A Nanobody Against the RelE/StbE mRNA Interferase of Desulfovibrio

Our target was the mRNA interferase RelE/StbE from Desulfovibrio, possibly one domain of it: MLKRRVTKDADKAIDKMPDKQFCQIYDAMEALRVNPEPEDSKELISNIRPKRRRKDIGEYRIIYWYDDECLYIDVIGKRNDKEVYKQAKRKGII
The binder was a nanobody, numbered straight along the chain as shown, and it started here: QVQLQESGGGLVQPGGSLRLSCAASGTTYSIFDMGWYRQAPGKERELVASIISGRLTKYAESVEGRFTISRDNVKNTLYLQMNSLKPEDTAMYYCRDEFDGSWGQGTQVTVSS

A model of the two together, with the target as the first chain:
């Protein structure tokens, strides 16, 4: 089971969530620690390394990557909101 | 590697209060999964309180209703508010990053009349 690191931006997004959505995101993050490449996740198309993946949970999207020891949560935001895309560009992951 | 530094310990009378702080540095990541532990002389280190995923809290039975764990997301600081202190709360208190296993240096809490 992978360790977990969460960016400050992703933490802030989690802190704002209503309880129901938080529980769904929590469960998704725990599942990603066990299997970081579930069938409903996708690689992002980018020349940036390490390659990031995305996983959608309800109205939210998690952008992440992982190595042998740790799951790294880069961005969490609403799927159809430019905020997720804008944060990813600002972090240089797309 | 996250670096953790506790502060706020001291000598206090029974029934008193203290607020411990744990400042995190040396990382660009959030302090997301954290715990407070304590170790009294001759005893094993024990969990006092934890906060997981920034929001989920758990407390040891011995501190129920008296201690409160909290976090300042902006300052990357973990807190332990300790009220109604008893002599049996005397211990060295440590904060820990629960997922990478990093420990702070500890801060002494002594409850004595």
């Amino acid at each position: 089971m992978l360790k977990r690191r969460v960016t400050k931006d992703a933490d802030k997004a989690i802190d704002k969530m209503p309880d129901k959505q938080f529980c769904q995101i929590y469960d998704a993050m725990e599942a990603l620690r066990v299997n970081p490449e579930p069938e409903d996740s996708k690689e992002l198309i980018s020349n940036i390394r390490p390659k990031r993946r995305r996983k959608d949970i309800g109205e939210y999207r998690i952008i992440y990557w992982y190595d042998d020891e740790c799951l790294y949560i880069d961005v969490i935001g609403k799927r159809n909101d430019k905020e997720v895309y804008k944060q990813a560009k600002r972090k240089g992951i797309i | 590697q996250v670096q953790l530094q506790e502060s706020g310990g001291g000598l206090v009378q029974p029934g008193g209060s203290l607020r411990l702080s744990c400042a995190a540095s040396g990382t660009t990541y959030s302090i997301f999964d954290m715990g407070w532990y304590r170790q009294a002389p001759g005893k094993e280190r024990e969990l006092v309180a934890s906060i997981i995923s920034g929001r989920l809290t758990k407390y040891a039975e011995s501190v129920e209703g008296r201690f409160t764990i909290s976090r300042d997301n902006v300052k990357n600081t973990l807190y332990l508010q300790m009220n109604s202190l008893k002599p049996e709360d005397t211990a060295m208190y440590y904060c820990r990053d629960e997922f990478d296993g990093s420990w702070g240096q500890g801060t002494q809490v002594t409850v004595s009349s």

The site combined two surfaces of the target. Its helices offered acids (Asp11, Asp15, Asp19) beside greasy and aromatic residues (Ile14, Phe22, Tyr26, Met29). Its strands offered a basic patch, Lys3, Arg4 and Arg5, next to Val6 and Tyr72. On the binder, the first loop (CDR1) lay across both surfaces through Tyr29, Ser30, Phe32 and Asp33. The second (CDR2) met the helices through Ser53, Arg55 and Leu56, and the third (CDR3) met the basic patch through Asp97, Phe99 and Asp100. All structures and binding effects here were computed from models, and none has been tested at the bench. Each mutant was compared with the incumbent, the best design so far, and each edit is described before its outcome, which leaves room for a guess.

1. The first mutant put aspartate in place of Gly54 and lysine in place of Arg55, both in CDR2. Gly54 had no steady contact. Arg55 paired with the target's Asp19, hydrogen-bonded to the backbone of Ile14 and Met17, and lay against Phe22. With both edits adopted, the target was predicted to be held more tightly, so this mutant became the incumbent. Lys55 kept the Asp19 salt bridge, the Met17 bond and the Phe22 contact. A positive charge probably suited this acidic stretch, but Asp54 sat near the like-charged Asp15, so the contacts did not explain its part.

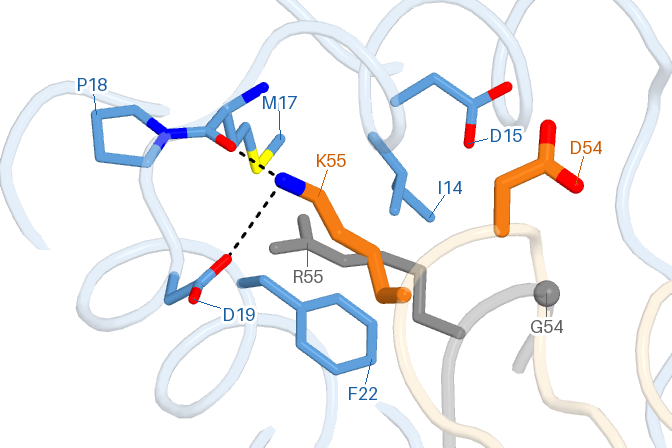
Close-up of aspartate in place of Gly54 and lysine in place of Arg55, old side chains gray, new ones orange, and the target's Ile14, Asp15, Met17, Pro18, Asp19 and Phe22 blue. Dashes in these pictures mark polar contacts in a single prediction; the text goes by what most predictions agree on, which may be fewer bonds.

2. Next came phenylalanine in place of Asp33 in CDR1 and asparagine in place of Lys58 in CDR2. Asp33 formed a salt bridge with the target's Arg4; Lys58 touched nothing steadily. In this binder, the two edits were predicted to reduce binding severely, and the incumbent stayed. Phe33 only grazed the target's Tyr26, and Asn58 made no steady contact either. The likely reason was that an uncharged ring left Arg4 without its partner.

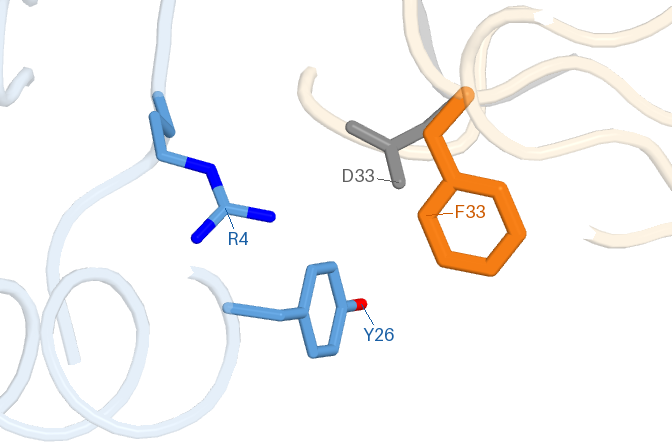
Close-up of phenylalanine in place of Asp33, with the target's Arg4 and Tyr26.

3. This mutant carried histidine in place of Tyr29 in CDR1 and glutamate in place of Asp54. Tyr29 lay over the target's Arg5, Val6, Thr7 and Tyr72, while Asp54 rested against Asp15. In silico, the double mutant's affinity declined far below the incumbent's, and neither edit was kept. His29 lost Tyr72, and Glu54 stayed close to the like charge of Asp15. Histidine's smaller, more polar ring perhaps covered the patch less well, though the edits were not separated.

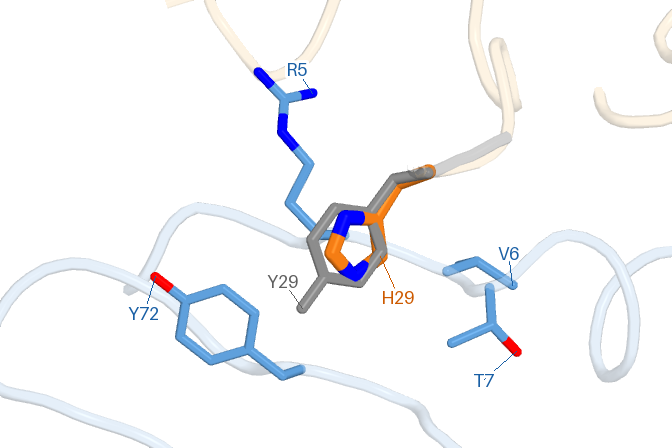
Close-up of histidine in place of Tyr29, with the target's Arg5, Val6, Thr7 and Tyr72.

4. Here leucine went in place of Tyr29 and asparagine in place of Lys55. Tyr29 still covered its four target residues, and Lys55 still held Asp19 and the Met17 backbone while touching Asp15 and Phe22. As a variant of the incumbent, this was modelled as a much weaker binder of the target, and it was dropped. Neither new side chain could be placed reliably, so there were no new contacts to read. The pair gave up an aromatic ring and a positive charge, either of which may have mattered.

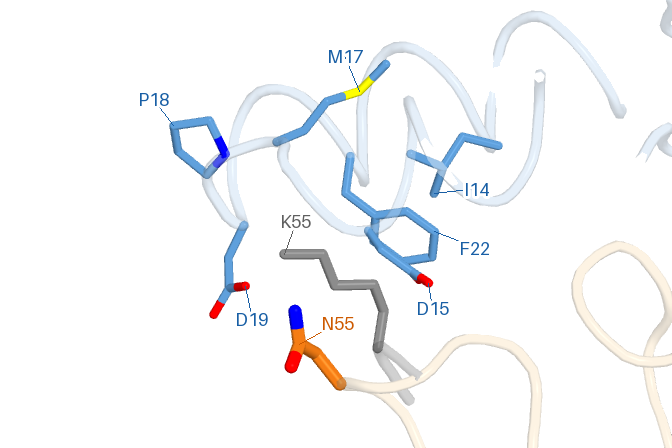
Close-up of asparagine in place of Lys55, the mutant laid onto the earlier design's pose, with the target's Ile14, Asp15, Met17, Pro18, Asp19 and Phe22.

5. Isoleucine then replaced Tyr29, and leucine took the place of Phe99 in CDR3. Phe99 lay against the target's Lys3, Arg4 and Arg33. With these edits adopted, the target was predicted to be held far more weakly, and the incumbent stood. Ile29 touched only Arg5, and Leu99 only Arg4. New backbone hydrogen bonds from the binder's Thr27 and Thr28 to the target's Lys8 evidently did not compensate. Losing two aromatic rings was the probable cost.

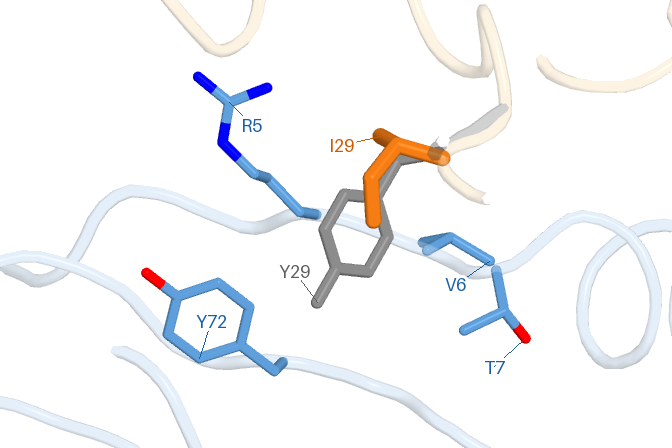
Close-up of isoleucine in place of Tyr29, with the target's Arg5, Val6, Thr7 and Tyr72.

6. The next edits, both in CDR1, were leucine in place of Thr28 and arginine in place of Ser30. Thr28 grazed the target's Lys8. Ser30 paired backbone to backbone with Val6, hydrogen-bonded to Asp11 and sat against Lys8 and Asp11. In this binder, the pair was predicted to cut binding drastically, and it was not carried forward. The model gave no dependable position for either new residue. Arginine's bulk, where a small serine had fitted, may have been the trouble.

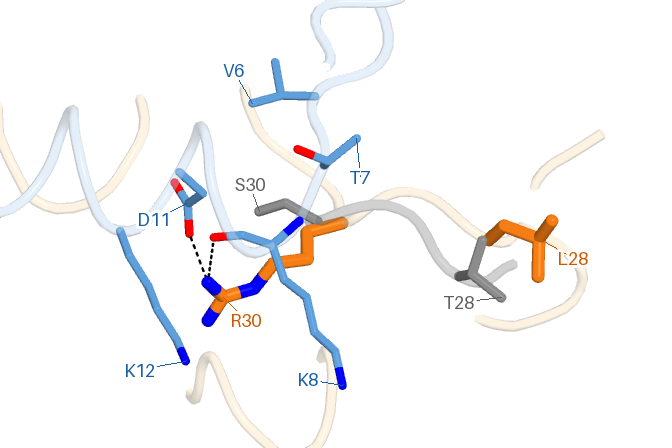
Close-up of leucine in place of Thr28 and arginine in place of Ser30, with the target's Val6, Thr7, Lys8, Asp11 and Lys12.

7. This mutant had aspartate in place of Phe32 in CDR1 and tryptophan in place of Asp100 in CDR3. Phe32 touched the target's Arg4, Val6, Asp11, Ile14 and Met29; Asp100 formed a salt bridge with Arg5. In silico, the mutant's affinity fell well below the incumbent's, which was retained. No trustworthy placement emerged for either residue. A charge suits greasy neighbors such as Ile14 and Met29 poorly, and tryptophan cannot pair with Arg5 as an acid does.

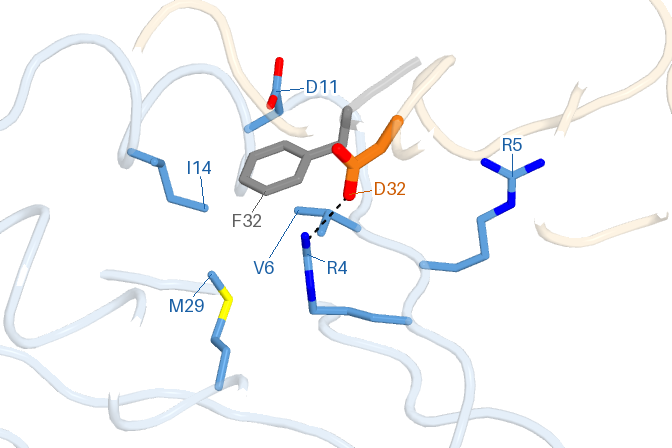
Close-up of aspartate in place of Phe32, with the target's Arg4, Arg5, Val6, Asp11, Ile14 and Met29.

8. Leucine now went in place of Phe32 and tyrosine in place of Asp33. The old pair combined the phenylalanine's greasy contacts with the aspartate's salt bridge to the target's Arg4. As a variant of the incumbent, this mutant was predicted to be a much weaker binder of the target, and both edits were discarded. Again the new residues had no reliable position. Leucine is greasy but lacks the ring, and tyrosine lacks the negative charge; either loss could have contributed.

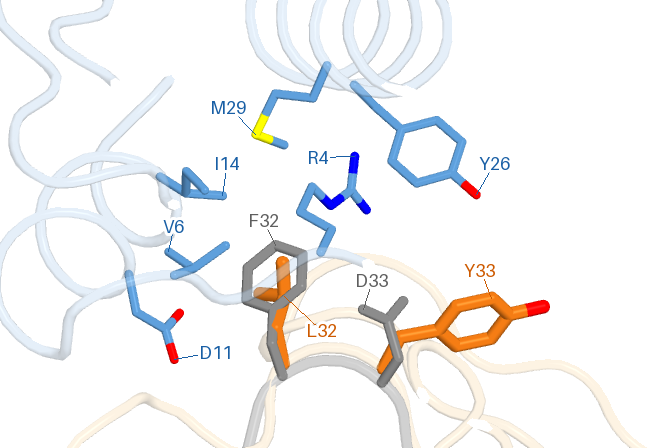
Close-up of leucine in place of Phe32 and tyrosine in place of Asp33, with the target's Arg4, Val6, Asp11, Ile14, Tyr26 and Met29.

9. Arginine was tried in place of Phe32, again with tryptophan in place of Asp100. The old contacts were those just described: a greasy ring among target residues including Val6, Ile14 and Met29, and an acid paired with Arg5. With both edits adopted, the target was predicted to be held much more weakly, so the incumbent remained. The modelled placement of both residues was too uncertain to interpret. Arginine probably fitted the greasy surroundings badly, and the Arg5 pairing was again forfeited.

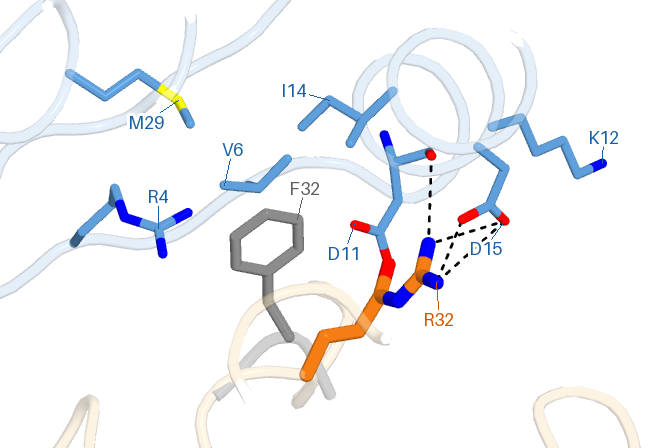
Close-up of arginine in place of Phe32, with the target's Arg4, Val6, Asp11, Lys12, Ile14, Asp15 and Met29.

10. Asparagine came in twice, in place of Lys58 and in place of Phe99. Lys58 had no steady contact, and Phe99 lay against the target's Lys3, Arg4 and Arg33. In this binder, the two edits were predicted to boost binding, and both were carried into a new incumbent. Asn99 paired backbone to backbone with Arg4 and also hydrogen-bonded to it through its side chain. Polar asparagine could offer Arg4 hydrogen bonds that phenylalanine's side chain could not. Asn58 still touched nothing steadily, so its share was unclear.

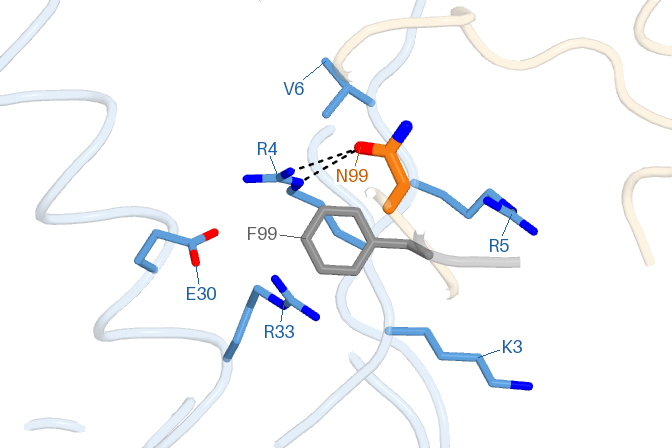
Close-up of asparagine in place of Phe99, with the target's Lys3, Arg4, Arg5, Val6, Glu30 and Arg33.

11. Phenylalanine replaced Ser30, and arginine replaced Ser53 in CDR2. Both serines hydrogen-bonded to the target's Asp11, and Ser30 also paired with the Val6 backbone. In silico, the mutant's affinity dropped far below the incumbent's, and the serines stayed. Neither replacement settled into a credible position. Both are much larger than serine, so crowding was plausible, although arginine's charge alone might have suited the nearby acids.

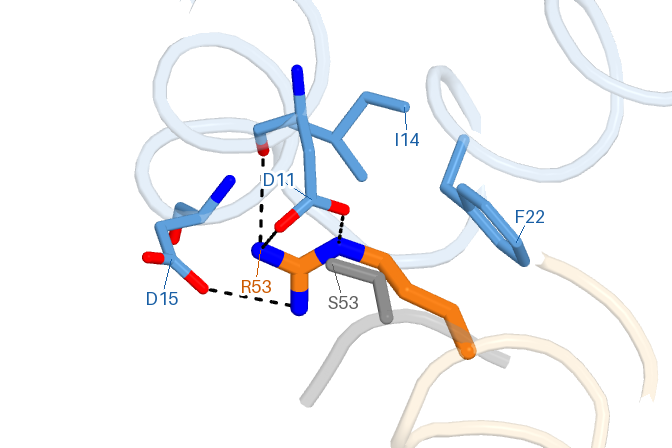
Close-up of arginine in place of Ser53, with the target's Asp11, Ile14, Asp15 and Phe22.

12. Gentler edits followed at the same positions: threonine in place of Ser30 and glycine in place of Ser53. The serines' contacts were as before. As a variant of the incumbent, this was computed to be a far weaker binder of the target, and it was set aside. Thr30 kept every old contact and added a hydrogen bond to the Val6 backbone. Gly53 merely grazed Asp15. Glycine has no side chain with which to replace serine's hydrogen bond to Asp11, a likely part of the loss.

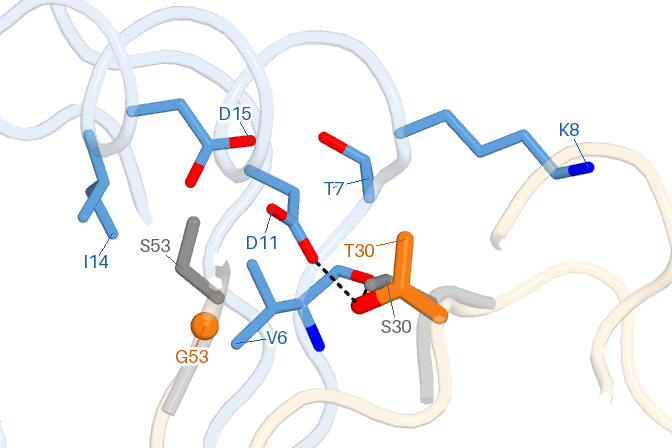
Close-up of threonine in place of Ser30 and glycine in place of Ser53, with the target's Val6, Thr7, Lys8, Asp11, Ile14 and Asp15.

13. Two CDR1 edits came next: leucine in place of Ile31 and glutamate in place of Asp33. Ile31 had no steady contact; Asp33 paired with the target's Arg4 and hydrogen-bonded to Tyr26. With both edits adopted, the target was predicted to be held more tightly, and this mutant became the incumbent. Glu33 kept both bonds and also lay against Tyr26, perhaps because it has the same charge on a longer side chain. Leu31 just grazed Asp11, so its contribution stayed open.

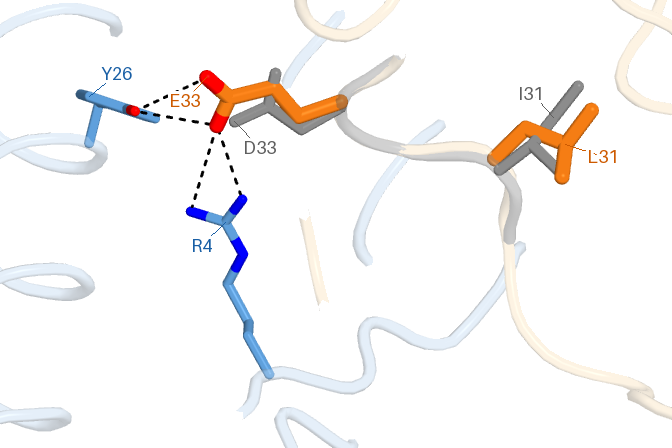
Close-up of leucine in place of Ile31 and glutamate in place of Asp33, with the target's Arg4 and Tyr26.

14. Methionine then took the place of Lys55, and glutamine that of Asp100. Lys55 held the target's Asp19 and the Met17 backbone; Asp100 paired with Arg5 and touched Lys3. In this binder, the two edits were predicted to reduce binding, and the incumbent was unchanged. Met55 lay against Ile14, Asp15 and Phe22, while Gln100 touched Lys3 and hydrogen-bonded to the Arg4 backbone. Both replacements were uncharged, so two salt bridges disappeared, which probably outweighed the new contacts.

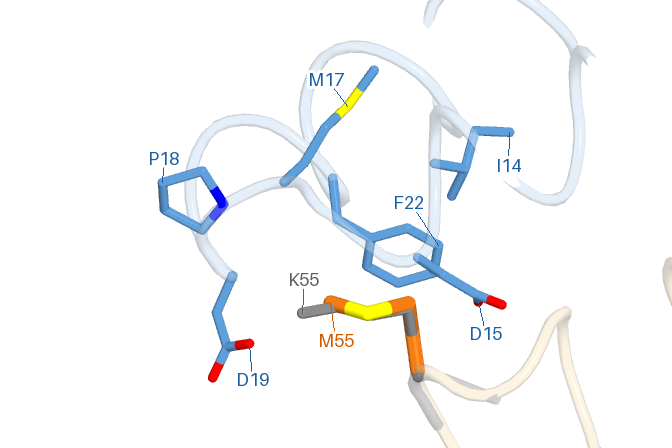
Close-up of methionine in place of Lys55, with the target's Ile14, Asp15, Met17, Pro18, Asp19 and Phe22.

15. This mutant placed methionine in place of Ser30 and proline in place of Asp100. Ser30 still bonded to the target's Asp11 and the Val6 backbone, and Asp100 still paired with Arg5. In silico, the mutant's affinity declined steeply relative to the incumbent, and neither edit survived. Met30 kept the backbone pairing but not the Asp11 bond, and Pro100 touched only Lys3. Neither new side chain could restore the polar bonds it replaced, a likely contributor to the drop.

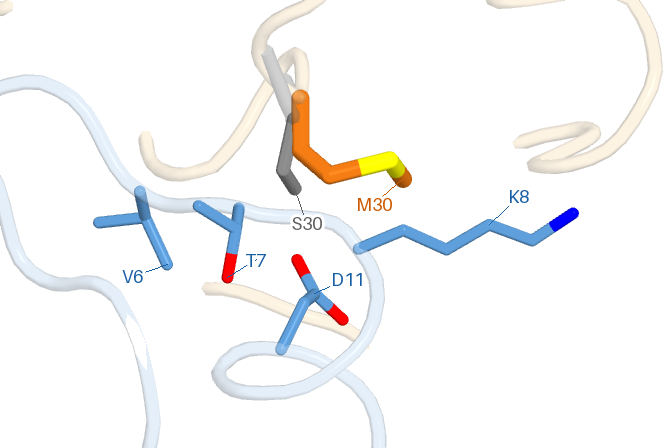
Close-up of methionine in place of Ser30, with the target's Val6, Thr7, Lys8 and Asp11.

16. Tyrosine went in place of Leu31, with glutamine once more in place of Asp100. Leu31 grazed the target's Asp11, and Asp100 held Arg5. As a variant of the incumbent, this mutant was predicted to be a weaker binder of the target, and the edits were rejected. Tyr31 also just grazed Asp11. Gln100 again bonded to the Arg4 backbone without the Arg5 salt bridge, and that lost charge pairing was the likeliest cost.

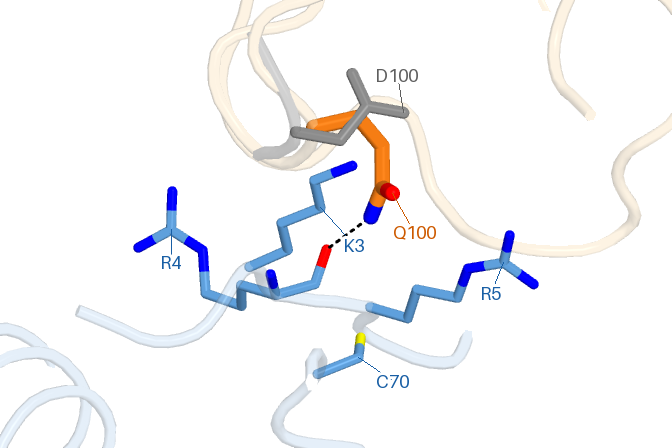
Close-up of glutamine in place of Asp100, with the target's Lys3, Arg4, Arg5 and Cys70.

The overall best was therefore the mutant from trial 13, predicted to bind far better than the start. It carried Asp54, Lys55, Asn58, Asn99, Leu31 and Glu33: QVQLQESGGGLVQPGGSLRLSCAASGTTYSLFEMGWYRQAPGKERELVASIISDKLTNYAESVEGRFTISRDNVKNTLYLQMNSLKPEDTAMYYCRDENDGSWGQGTQVTVSS

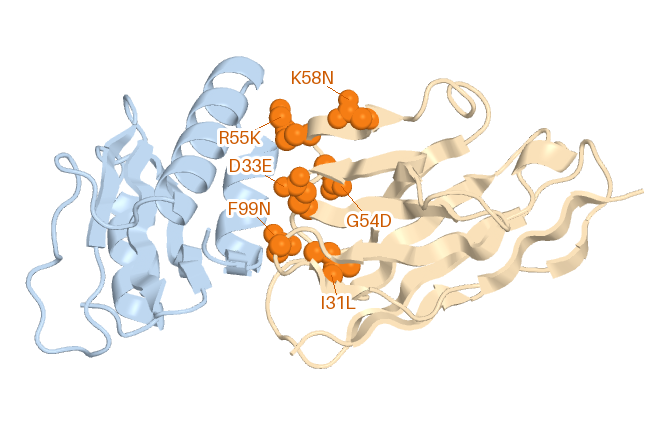
The whole final complex, target pale blue and binder pale orange, with the side chains that differ from the start as orange spheres.

What did this target want from a binder? The predictions favored matching its two charged surfaces while keeping aromatic cover between them. Against the basic patch, they favored acids at positions 33 and 100: glutamate or aspartate facing Arg4, and aspartate facing Arg5. Every uncharged replacement there appeared in a weaker mutant. Asparagine at 99 suited Arg4 through hydrogen bonds. Against the helical acids, lysine at 55 served well; arginine made the same salt bridge in the starting design, whereas asparagine and methionine gave it up.

Position 29 favored tyrosine and position 32 phenylalanine, and no substitute tried at either was predicted to help. Positions 30 and 53 favored serine, small and able to hydrogen-bond. Bulky residues there are best avoided, as is glycine at 53, though threonine's case at 30 remained unresolved because its contacts survived.

Some doubt stays with all of this, since the edits always came in pairs. The benefits of Asp54, Asn58 and Leu31 in particular were never isolated, and their contacts explained little.